# Binder candidates against a DUF3783 domain protein from Sarcina

The target is a DUF3783 domain-containing protein from Sarcina, and the sequence used here may be only one domain of it. DUF marks a domain family whose function is not established.

Target sequence: MSFVKLDNKNIDNNERSCVIVYNFNDKDRKIIKNYGNIFGVRDQINISWKNGETVISDLIDNKLDENCEVSNKKRAIIFNNVPNVKVNLFIDSLKKSRMNDVLFAIVTETSKNWTVNVLIENLVLERISMKKGKELKH

The site is formed mainly by two target helices. One supplies K27, K30, I31, N34, Y35, N37, I38 and F39; the other supplies N88, L89, D92, S93, K96 and S97. F3, in a loop, adds a greasy patch at the edge. The surface is therefore mixed: a nonpolar strip through I31, Y35, I38, F39 and L89, bordered by positively charged lysines and the acidic D92.

The binder is a 66-residue helical minibinder. Its third helix supplies most of the contacts, and its second helix adds a few near the target's N-terminus.

Starting design: SMTYKEIADKVLDENPDGTPDDLFDLFKEAAAENGQDGFESEQEAMLVFAHAMIEVIMEREAEAQQ

Here is the predicted structure of the unmutated complex.
Amino acid sequence: MSFVKLDNKNIDNNERSCVIVYNFNDKDRKIIKNYGNIFGVRDQINISWKNGETVISDLIDNKLDENCEVSNKKRAIIFNNVPNVKVNLFIDSLKKSRMNDVLFAIVTETSKNWTVNVLIENLVLERISMKKGKELKH
Amino acid sequence: SMTYKEIADKVLDENPDGTPDDLFDLFKEAAAENGQDGFESEQEAMLVFAHAMIEVIMEREAEAQQ
């Protein structure tokens, strides 16, 4: 009946279930943490643009690069091994909390080998492509 | 009748050590007692609960900083 019961059906994957929180201020970061606690997705990794050269698979292993010198104001929530029902709850909740202009992604076998910077840039390009109403191109 | 925020606030006051699942179940029970249980799905109910709880948490934090 609850969200937690659906999460239990995914325990056999043995992959880290986590949410990567990119480039949020402390106030919004706390709100995202509270939503995670409510939805049963408590494992959150907080990073900023300074971590932009971290490879996603390393990030999931808590191996952060901290030497990116190119700042930006883009904000993203990136889901790794999170059930789609919880992903949708997060997205819907953040939109209702007036957190606009947030990029959303799910880690894939392809993107886990990218840096955070590359992942963010691909999300920007996808957003532009969707505004033109066509299939995604790389 | 009570708003969803007021229901969540009361549920949290009465159950400060409750797990998220416990609080959600109690929230649904309290909403039903107020005639406000017309949710189309468990996911809709969870979304309503989550938004109500965040409003409560944010309000309490704002008051604590005064």

Nothing here is measured: the structures are models, and the effects on binding are predictions drawn from scoring those modelled interfaces.

Each candidate is compared with the working design, meaning the best one so far.

## 1. M58I

The first substitution is on helix 3 of the binder, where M58 rests against the target's I31. Isoleucine is also nonpolar, but it is shorter and branches close to the backbone, while methionine is long and flexible.

With M58I in place, predicted binding falls. The model gives no reliable placement for the new side chain, so its contacts cannot be described. A likely reason is reach: the stiffer, shorter residue may not cover I31 as methionine does. The working design keeps M58.

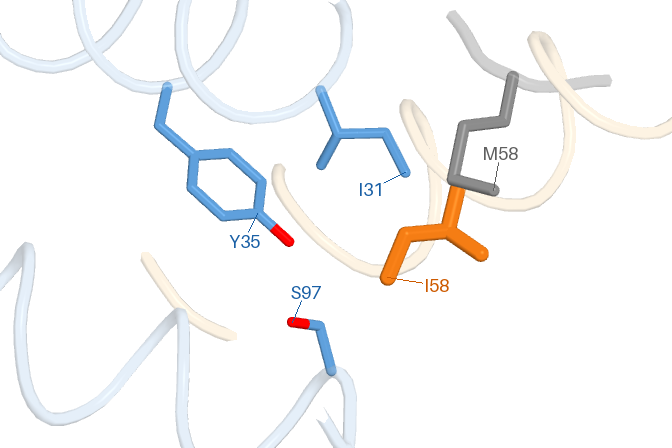
Close-up of M58I, with target residues I31, Y35 and S97 in blue, the old side chain in gray and the new one in orange. Only one of the repeated predictions is pictured each time, with dashes for its possible hydrogen bonds; the discussion ignores those that don't recur across predictions.

## 2. E61Q

E61 sits near the end of helix 3, where it lies against the target's K30 and forms a salt bridge with it. Glutamine has nearly the same size and shape but carries no charge.

Think of E61Q as a predicted downgrade to binding. The interface around Q61 is not modelled with confidence, so no replacement contact can be named. The probable cost is the lost charge, since glutamine cannot form a salt bridge with a lysine. E61 stays.

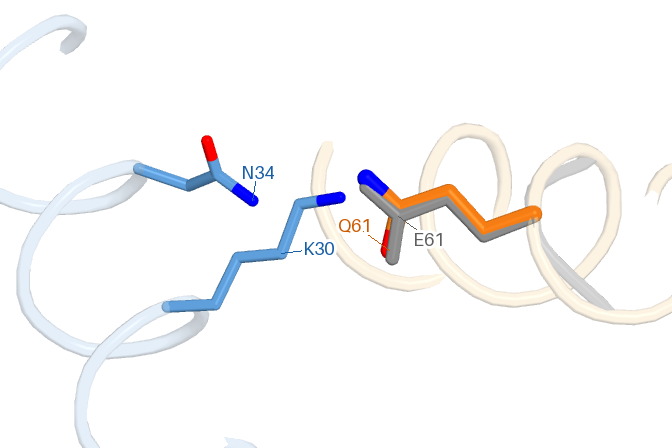
Close-up of E61Q, with the variant laid onto the earlier design's pose and target residues K30 and N34 shown.

## 3. D21E/L47V

Two substitutions arrive together. On helix 2, D21 hydrogen-bonds to the target's S2 and touches V4; glutamate keeps the charge on a longer side chain. On helix 3, L47 lies against D92 and S93; valine is smaller and still nonpolar.

Versus the working design, D21E/L47V is predicted to bind far better. E21 now rests on S2 without the hydrogen bond, and V47 keeps D92 but loses S93. The gains are elsewhere in the binder: F24 reaches F3, Q43 hydrogen-bonds to D92, and I54 adds I31. The improvement may come from this wider resettling, because the two changed positions make fewer contacts themselves. Nothing here separates the two substitutions. Both are carried forward.

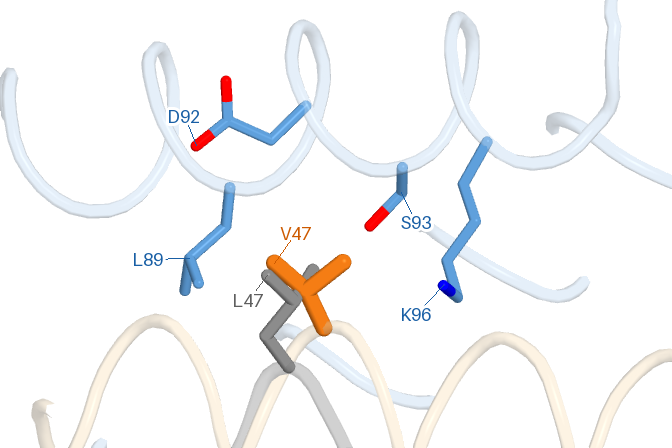
Close-up of L47V, with target residues L89, D92, S93 and K96 shown.

## 4. I57L

I57, on helix 3, makes only marginal contact with the target's N34. Leucine has the same number of carbons, with the branch one position further from the backbone.

With I57L in place, predicted binding falls. L57 has the same slight contact with N34, and E61 comes to rest against K30, which looks like a gain if anything. The contacts do not explain the result. I57 remains in the working design.

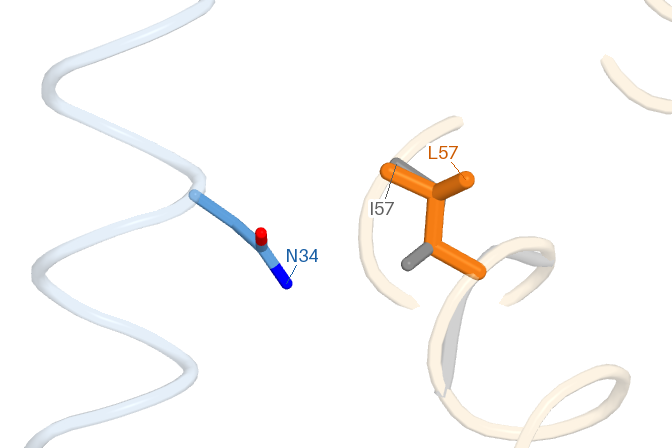
Close-up of I57L beside target residue N34.

## 5. P20G/M46S

P20, at the start of helix 2, touches the target's I38. M46, on helix 3, sits between F3 and L89. Glycine has no side chain beyond a hydrogen, and serine is small and polar.

Think of P20G/M46S as a large predicted downgrade to binding. Neither new residue has a dependable modelled position. Both changes strip nonpolar surface from places that face nonpolar target residues, which probably contributes, but the pair cannot be split into separate costs. The working design is unchanged.

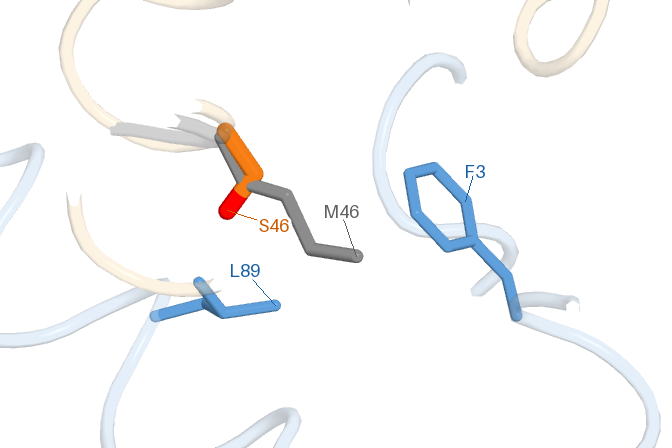
Close-up of M46S, with the variant laid onto the earlier design's pose and target residues F3 and L89 shown.

## 6. A8M

A8 is on helix 1 and has no lasting contact with the target. Methionine puts a much longer nonpolar side chain there.

Versus the working design, A8M is predicted to bind about equally well. M8 finds no lasting target contact either. Elsewhere, M53 picks up I38 while P20 loses it, so one nonpolar contact replaces another. A position away from the interface would be expected to matter little, and A8 stays.

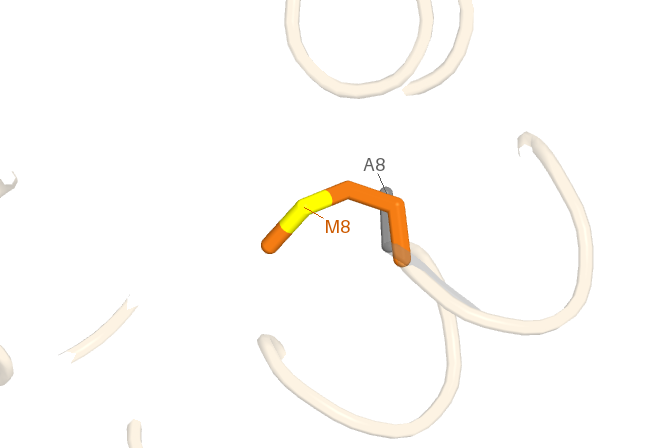
Close-up of A8M, where no target residue is near enough to be drawn.

## 7. F49I

F49, on helix 3, only grazes the target's I38. Isoleucine is nonpolar too, but smaller and without an aromatic ring.

With F49I in place, predicted binding falls sharply. I49 has no lasting target contact. P20 gains N37 and M53 gains I38, while E21 loses S2 and I54 loses I31. The drop is larger than one grazing contact would suggest. The lost aromatic bulk may matter beyond its direct touch on the target, though the contacts do not prove it. F49 is retained.

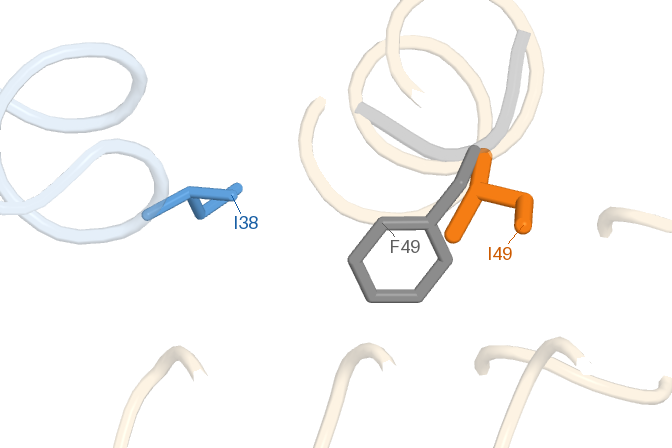
Close-up of F49I beside target residue I38.

## 8. A50L

A50 lies in the middle of helix 3, against the target's Y35, I38 and F39. Leucine is also nonpolar but considerably larger.

Think of A50L as a large predicted downgrade to binding. The modelling does not settle on a trustworthy arrangement for L50. Size is the natural suspect: alanine already touches three bulky target residues, which suggests little spare room for a bigger side chain. A50 stays.

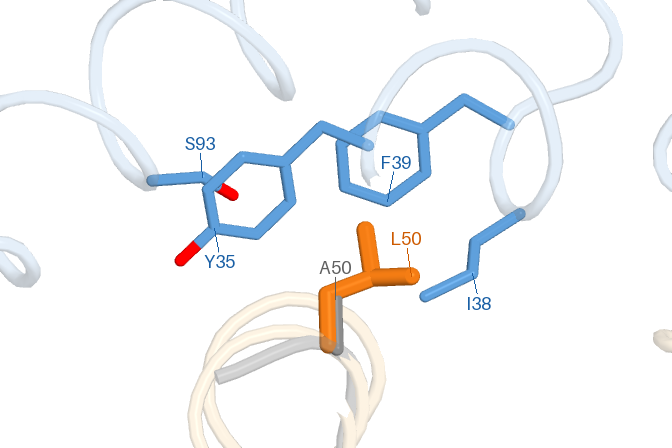
Close-up of A50L, with the variant laid onto the earlier design's pose and target residues Y35, I38, F39 and S93 shown.

## 9. Q43H

Q43, near the start of helix 3, rests on the target's L89 and hydrogen-bonds to D92. Histidine can also hydrogen-bond, and it has an aromatic ring that can carry positive charge.

Versus the working design, Q43H is predicted to bind better. H43 keeps both L89 and the hydrogen bond to D92, and adds contact with N88. The ring probably offers more surface to this patch while still satisfying the acidic D92. H43 joins the working design.

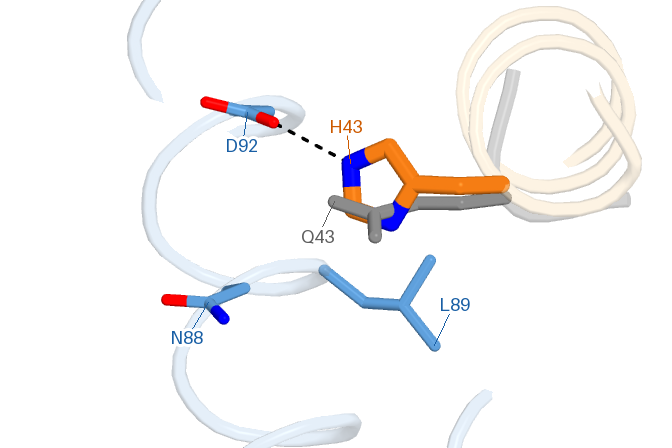
Close-up of Q43H, with target residues N88, L89 and D92 shown.

## 10. D25A/I54V/I57L

Three substitutions come together. D25, on helix 2, has no lasting target contact, and alanine removes its charge. I54, on helix 3, touches I31, N34, Y35 and I38; valine is one carbon smaller. I57 again only skims N34, and leucine returns at that position.

With D25A/I54V/I57L in place, predicted binding rises. A25 still touches nothing on the target. V54 keeps I31, N34 and Y35 but gives up I38, which M53 now covers. L57 sits more firmly against N34. That firmer contact may help, but the three changes are not separated, and I57L alone was predicted to weaken an earlier working design. All three are carried forward.

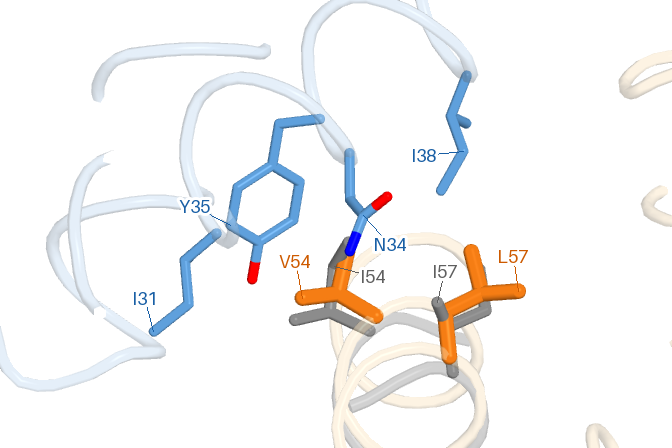
Close-up of I54V and I57L, with target residues I31, N34, Y35 and I38 shown.

## 11. F24E/K28I

Both positions are on helix 2. F24 touches the target's F3, and K28 has no lasting contact. Glutamate replaces an aromatic ring with a negative charge, while isoleucine replaces a positive charge with a nonpolar side chain.

Think of F24E/K28I as a roughly neutral pair for predicted binding. Neither E24 nor I28 holds a target contact, and M46 gains F39. That new nonpolar contact may offset the loss of F3, though this is only a guess. The working design keeps F24 and K28.

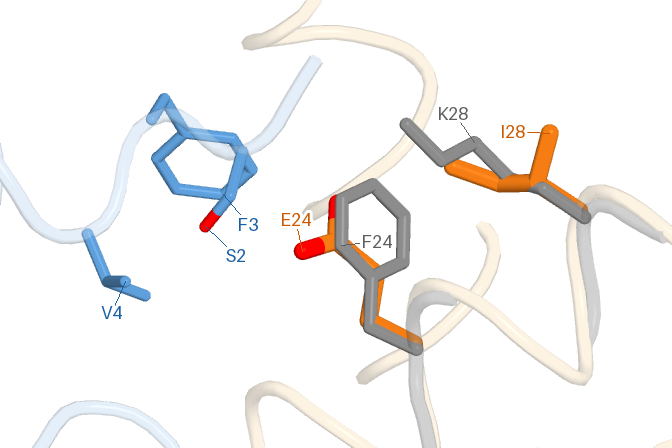
Close-up of F24E and K28I, with target residues S2, F3 and V4 shown.

## 12. A25E

A25, on helix 2, makes no lasting target contact. Glutamate brings back a negative charge, on a longer side chain than the original aspartate.

Versus the working design, A25E is predicted to bind about equally well. E25 also stays clear of the target, while neighbouring E21 gains contact with V4. With no direct role at the interface, the position seems to tolerate either residue. A25 is kept.

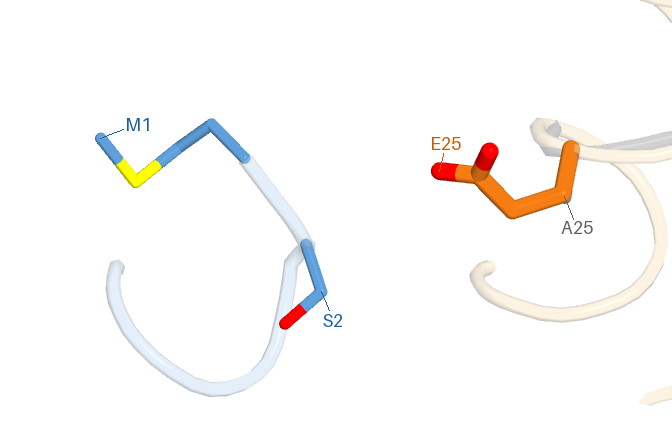
Close-up of A25E, with target residues M1 and S2 shown.

## 13. H43E/V54A/M58L

All three positions are on helix 3. H43 touches N88 and L89 and hydrogen-bonds to D92; V54 touches I31, N34 and Y35; M58 touches K30 and I31. The replacements are an acid, a smaller nonpolar residue and a shorter, branched one.

With H43E/V54A/M58L in place, predicted binding falls sharply. None of the three new side chains has a well-supported position. One plausible contributor is charge, since glutamate would place a negative group near the acidic D92, but the losses cannot be divided among the three. The working design is unchanged.

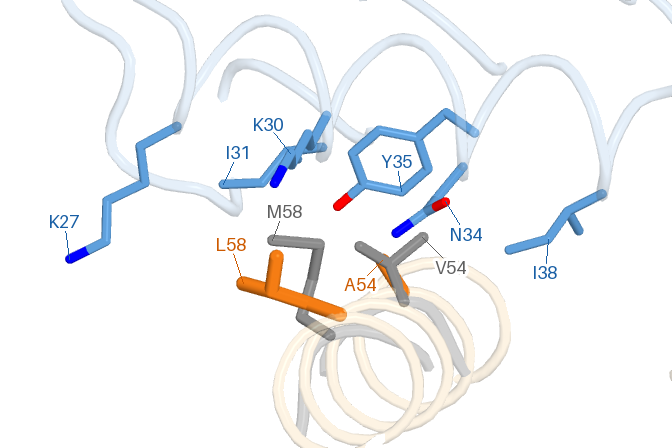
Close-up of M58L and V54A, with target residues K27, K30, I31, N34, Y35 and I38 shown.

## 14. K28I

K28I now appears without F24E. The lysine on helix 2 has no lasting target contact, and isoleucine trades its charge for a nonpolar side chain.

Think of K28I as a neutral substitution for predicted binding. I28 makes no lasting contact, although E42 of the binder gains M1. The simplest reading is that this side chain lies outside the working interface. K28 remains.

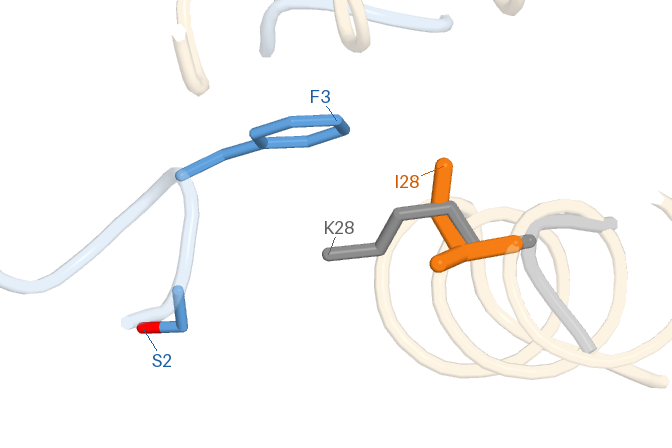
Close-up of K28I, with target residues S2 and F3 shown.

## 15. A25E/M53L/L57I

A25 has no lasting target contact, M53 touches I38, and L57 rests on N34. Glutamate adds charge at 25, leucine shortens the nonpolar side chain at 53, and isoleucine moves the branch at 57 closer to the backbone.

Versus the working design, A25E/M53L/L57I is predicted to bind about equally well. E25 remains free of the target, L53 keeps I38, and I57 makes only a faint contact with N34. Preserving nonpolar cover over I38 may help hold the result level. The working design stays as it was.

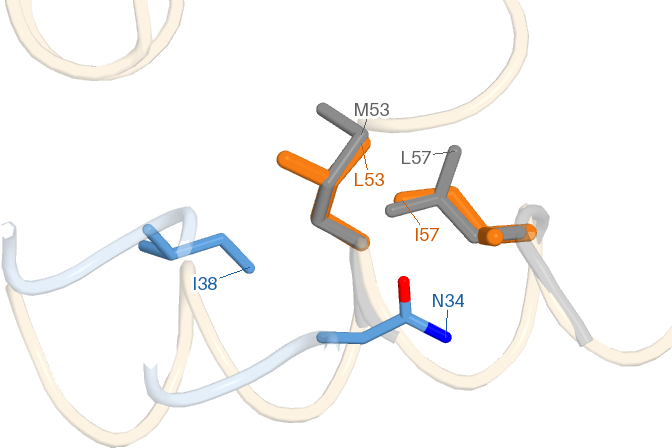
Close-up of M53L and L57I, with target residues N34 and I38 shown.

## 16. P20Q/H51M/M58Y

P20 touches I38. H51 uses its side chain to hydrogen-bond to the backbone of K96, and also rests on K96 and S97. M58 covers K30 and I31. Glutamine is polar, methionine lacks histidine's hydrogen-bonding ability, and tyrosine is bulky and aromatic.

With P20Q/H51M/M58Y in place, predicted binding falls sharply. No new contact can be assigned with confidence. The lost hydrogen bond at H51 is one likely contributor, but the three changes are inseparable here. All three original residues stay.

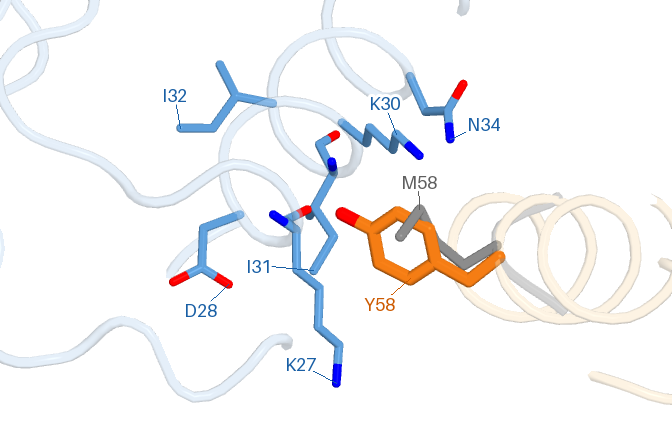
Close-up of M58Y, with the variant laid onto the earlier design's pose and target residues K27, D28, K30, I31, I32 and N34 shown.

## 17. M46T

M46 touches F3 and L89 from helix 3. Threonine is shorter and partly polar, but keeps a methyl group.

Think of M46T as a roughly neutral substitution for predicted binding. T46 loses F3 and keeps L89. The remaining contact with L89 may be enough to hold the level. M46 is retained.

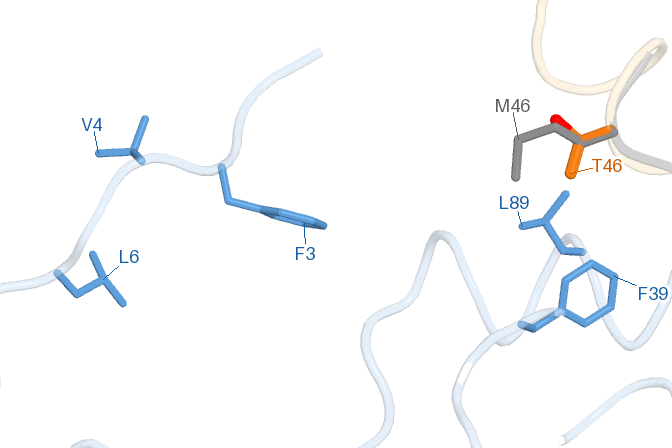
Close-up of M46T, with target residues F3, V4, L6, F39 and L89 shown.

## The final design

The best candidate is the working design reached with D25A/I54V/I57L. It carries D21E, D25A, Q43H, L47V, I54V and I57L, and is predicted to bind far better than the starting design, through a confidently modelled interface.

Final design: SMTYKEIADKVLDENPDGTPEDLFALFKEAAAENGQDGFESEHEAMVVFAHAMVEVLMEREAEAQQ

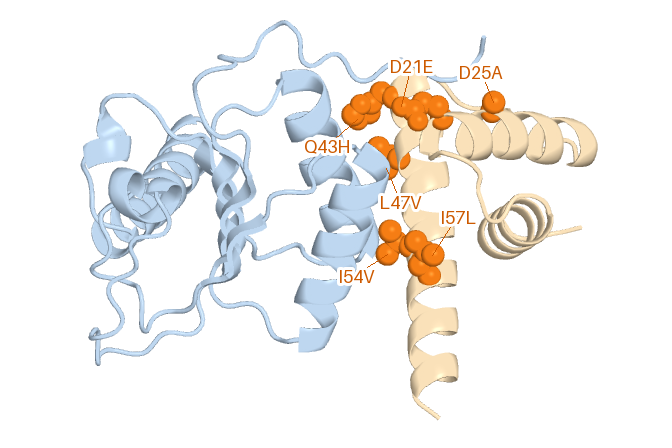
The whole final complex, with the target in pale blue, the binder in pale orange and the side chains that differ from the start as orange spheres.

## What this target wants from a binder

The predictions favor a third helix that lays compact, mostly nonpolar side chains along the target's I31, Y35, I38 and F39, with polar groups at the edges. Position 50 favors a small residue: alanine fits, and leucine is strongly disfavored. Position 49 favors phenylalanine over isoleucine, even though its direct contact is slight. Position 58 favors methionine over K30 and I31. Isoleucine alone is worse there, while leucine and tyrosine were tried only within groups that did badly.

At the edges, charge and hydrogen bonding appear to count. Position 43 favors histidine over glutamine beside N88, L89 and D92; glutamate is doubtful, having been tried only in a losing group. Position 61 favors glutamate over glutamine. Its partner is K30 in the starting model and N34 in the final one, so its role may shift between them. H51 is worth keeping for its bond to the backbone of K96, though its replacement was never tested alone. The same caution applies to P20 against I38.

Other positions look more forgiving. Threonine is tolerated at 46, so methionine's contact with F3 seems dispensable. Valine at 54 and leucine at 57 belong to a favorable group, but their separate effects are unknown, and the result at 57 depends on its surroundings. Positions 8, 25 and 28 have little predicted influence, and 24 may be similar. The predictions therefore favor spending effort on helix 3, and avoiding extra bulk at 50, lost aromatic bulk at 49 and lost charge at 61.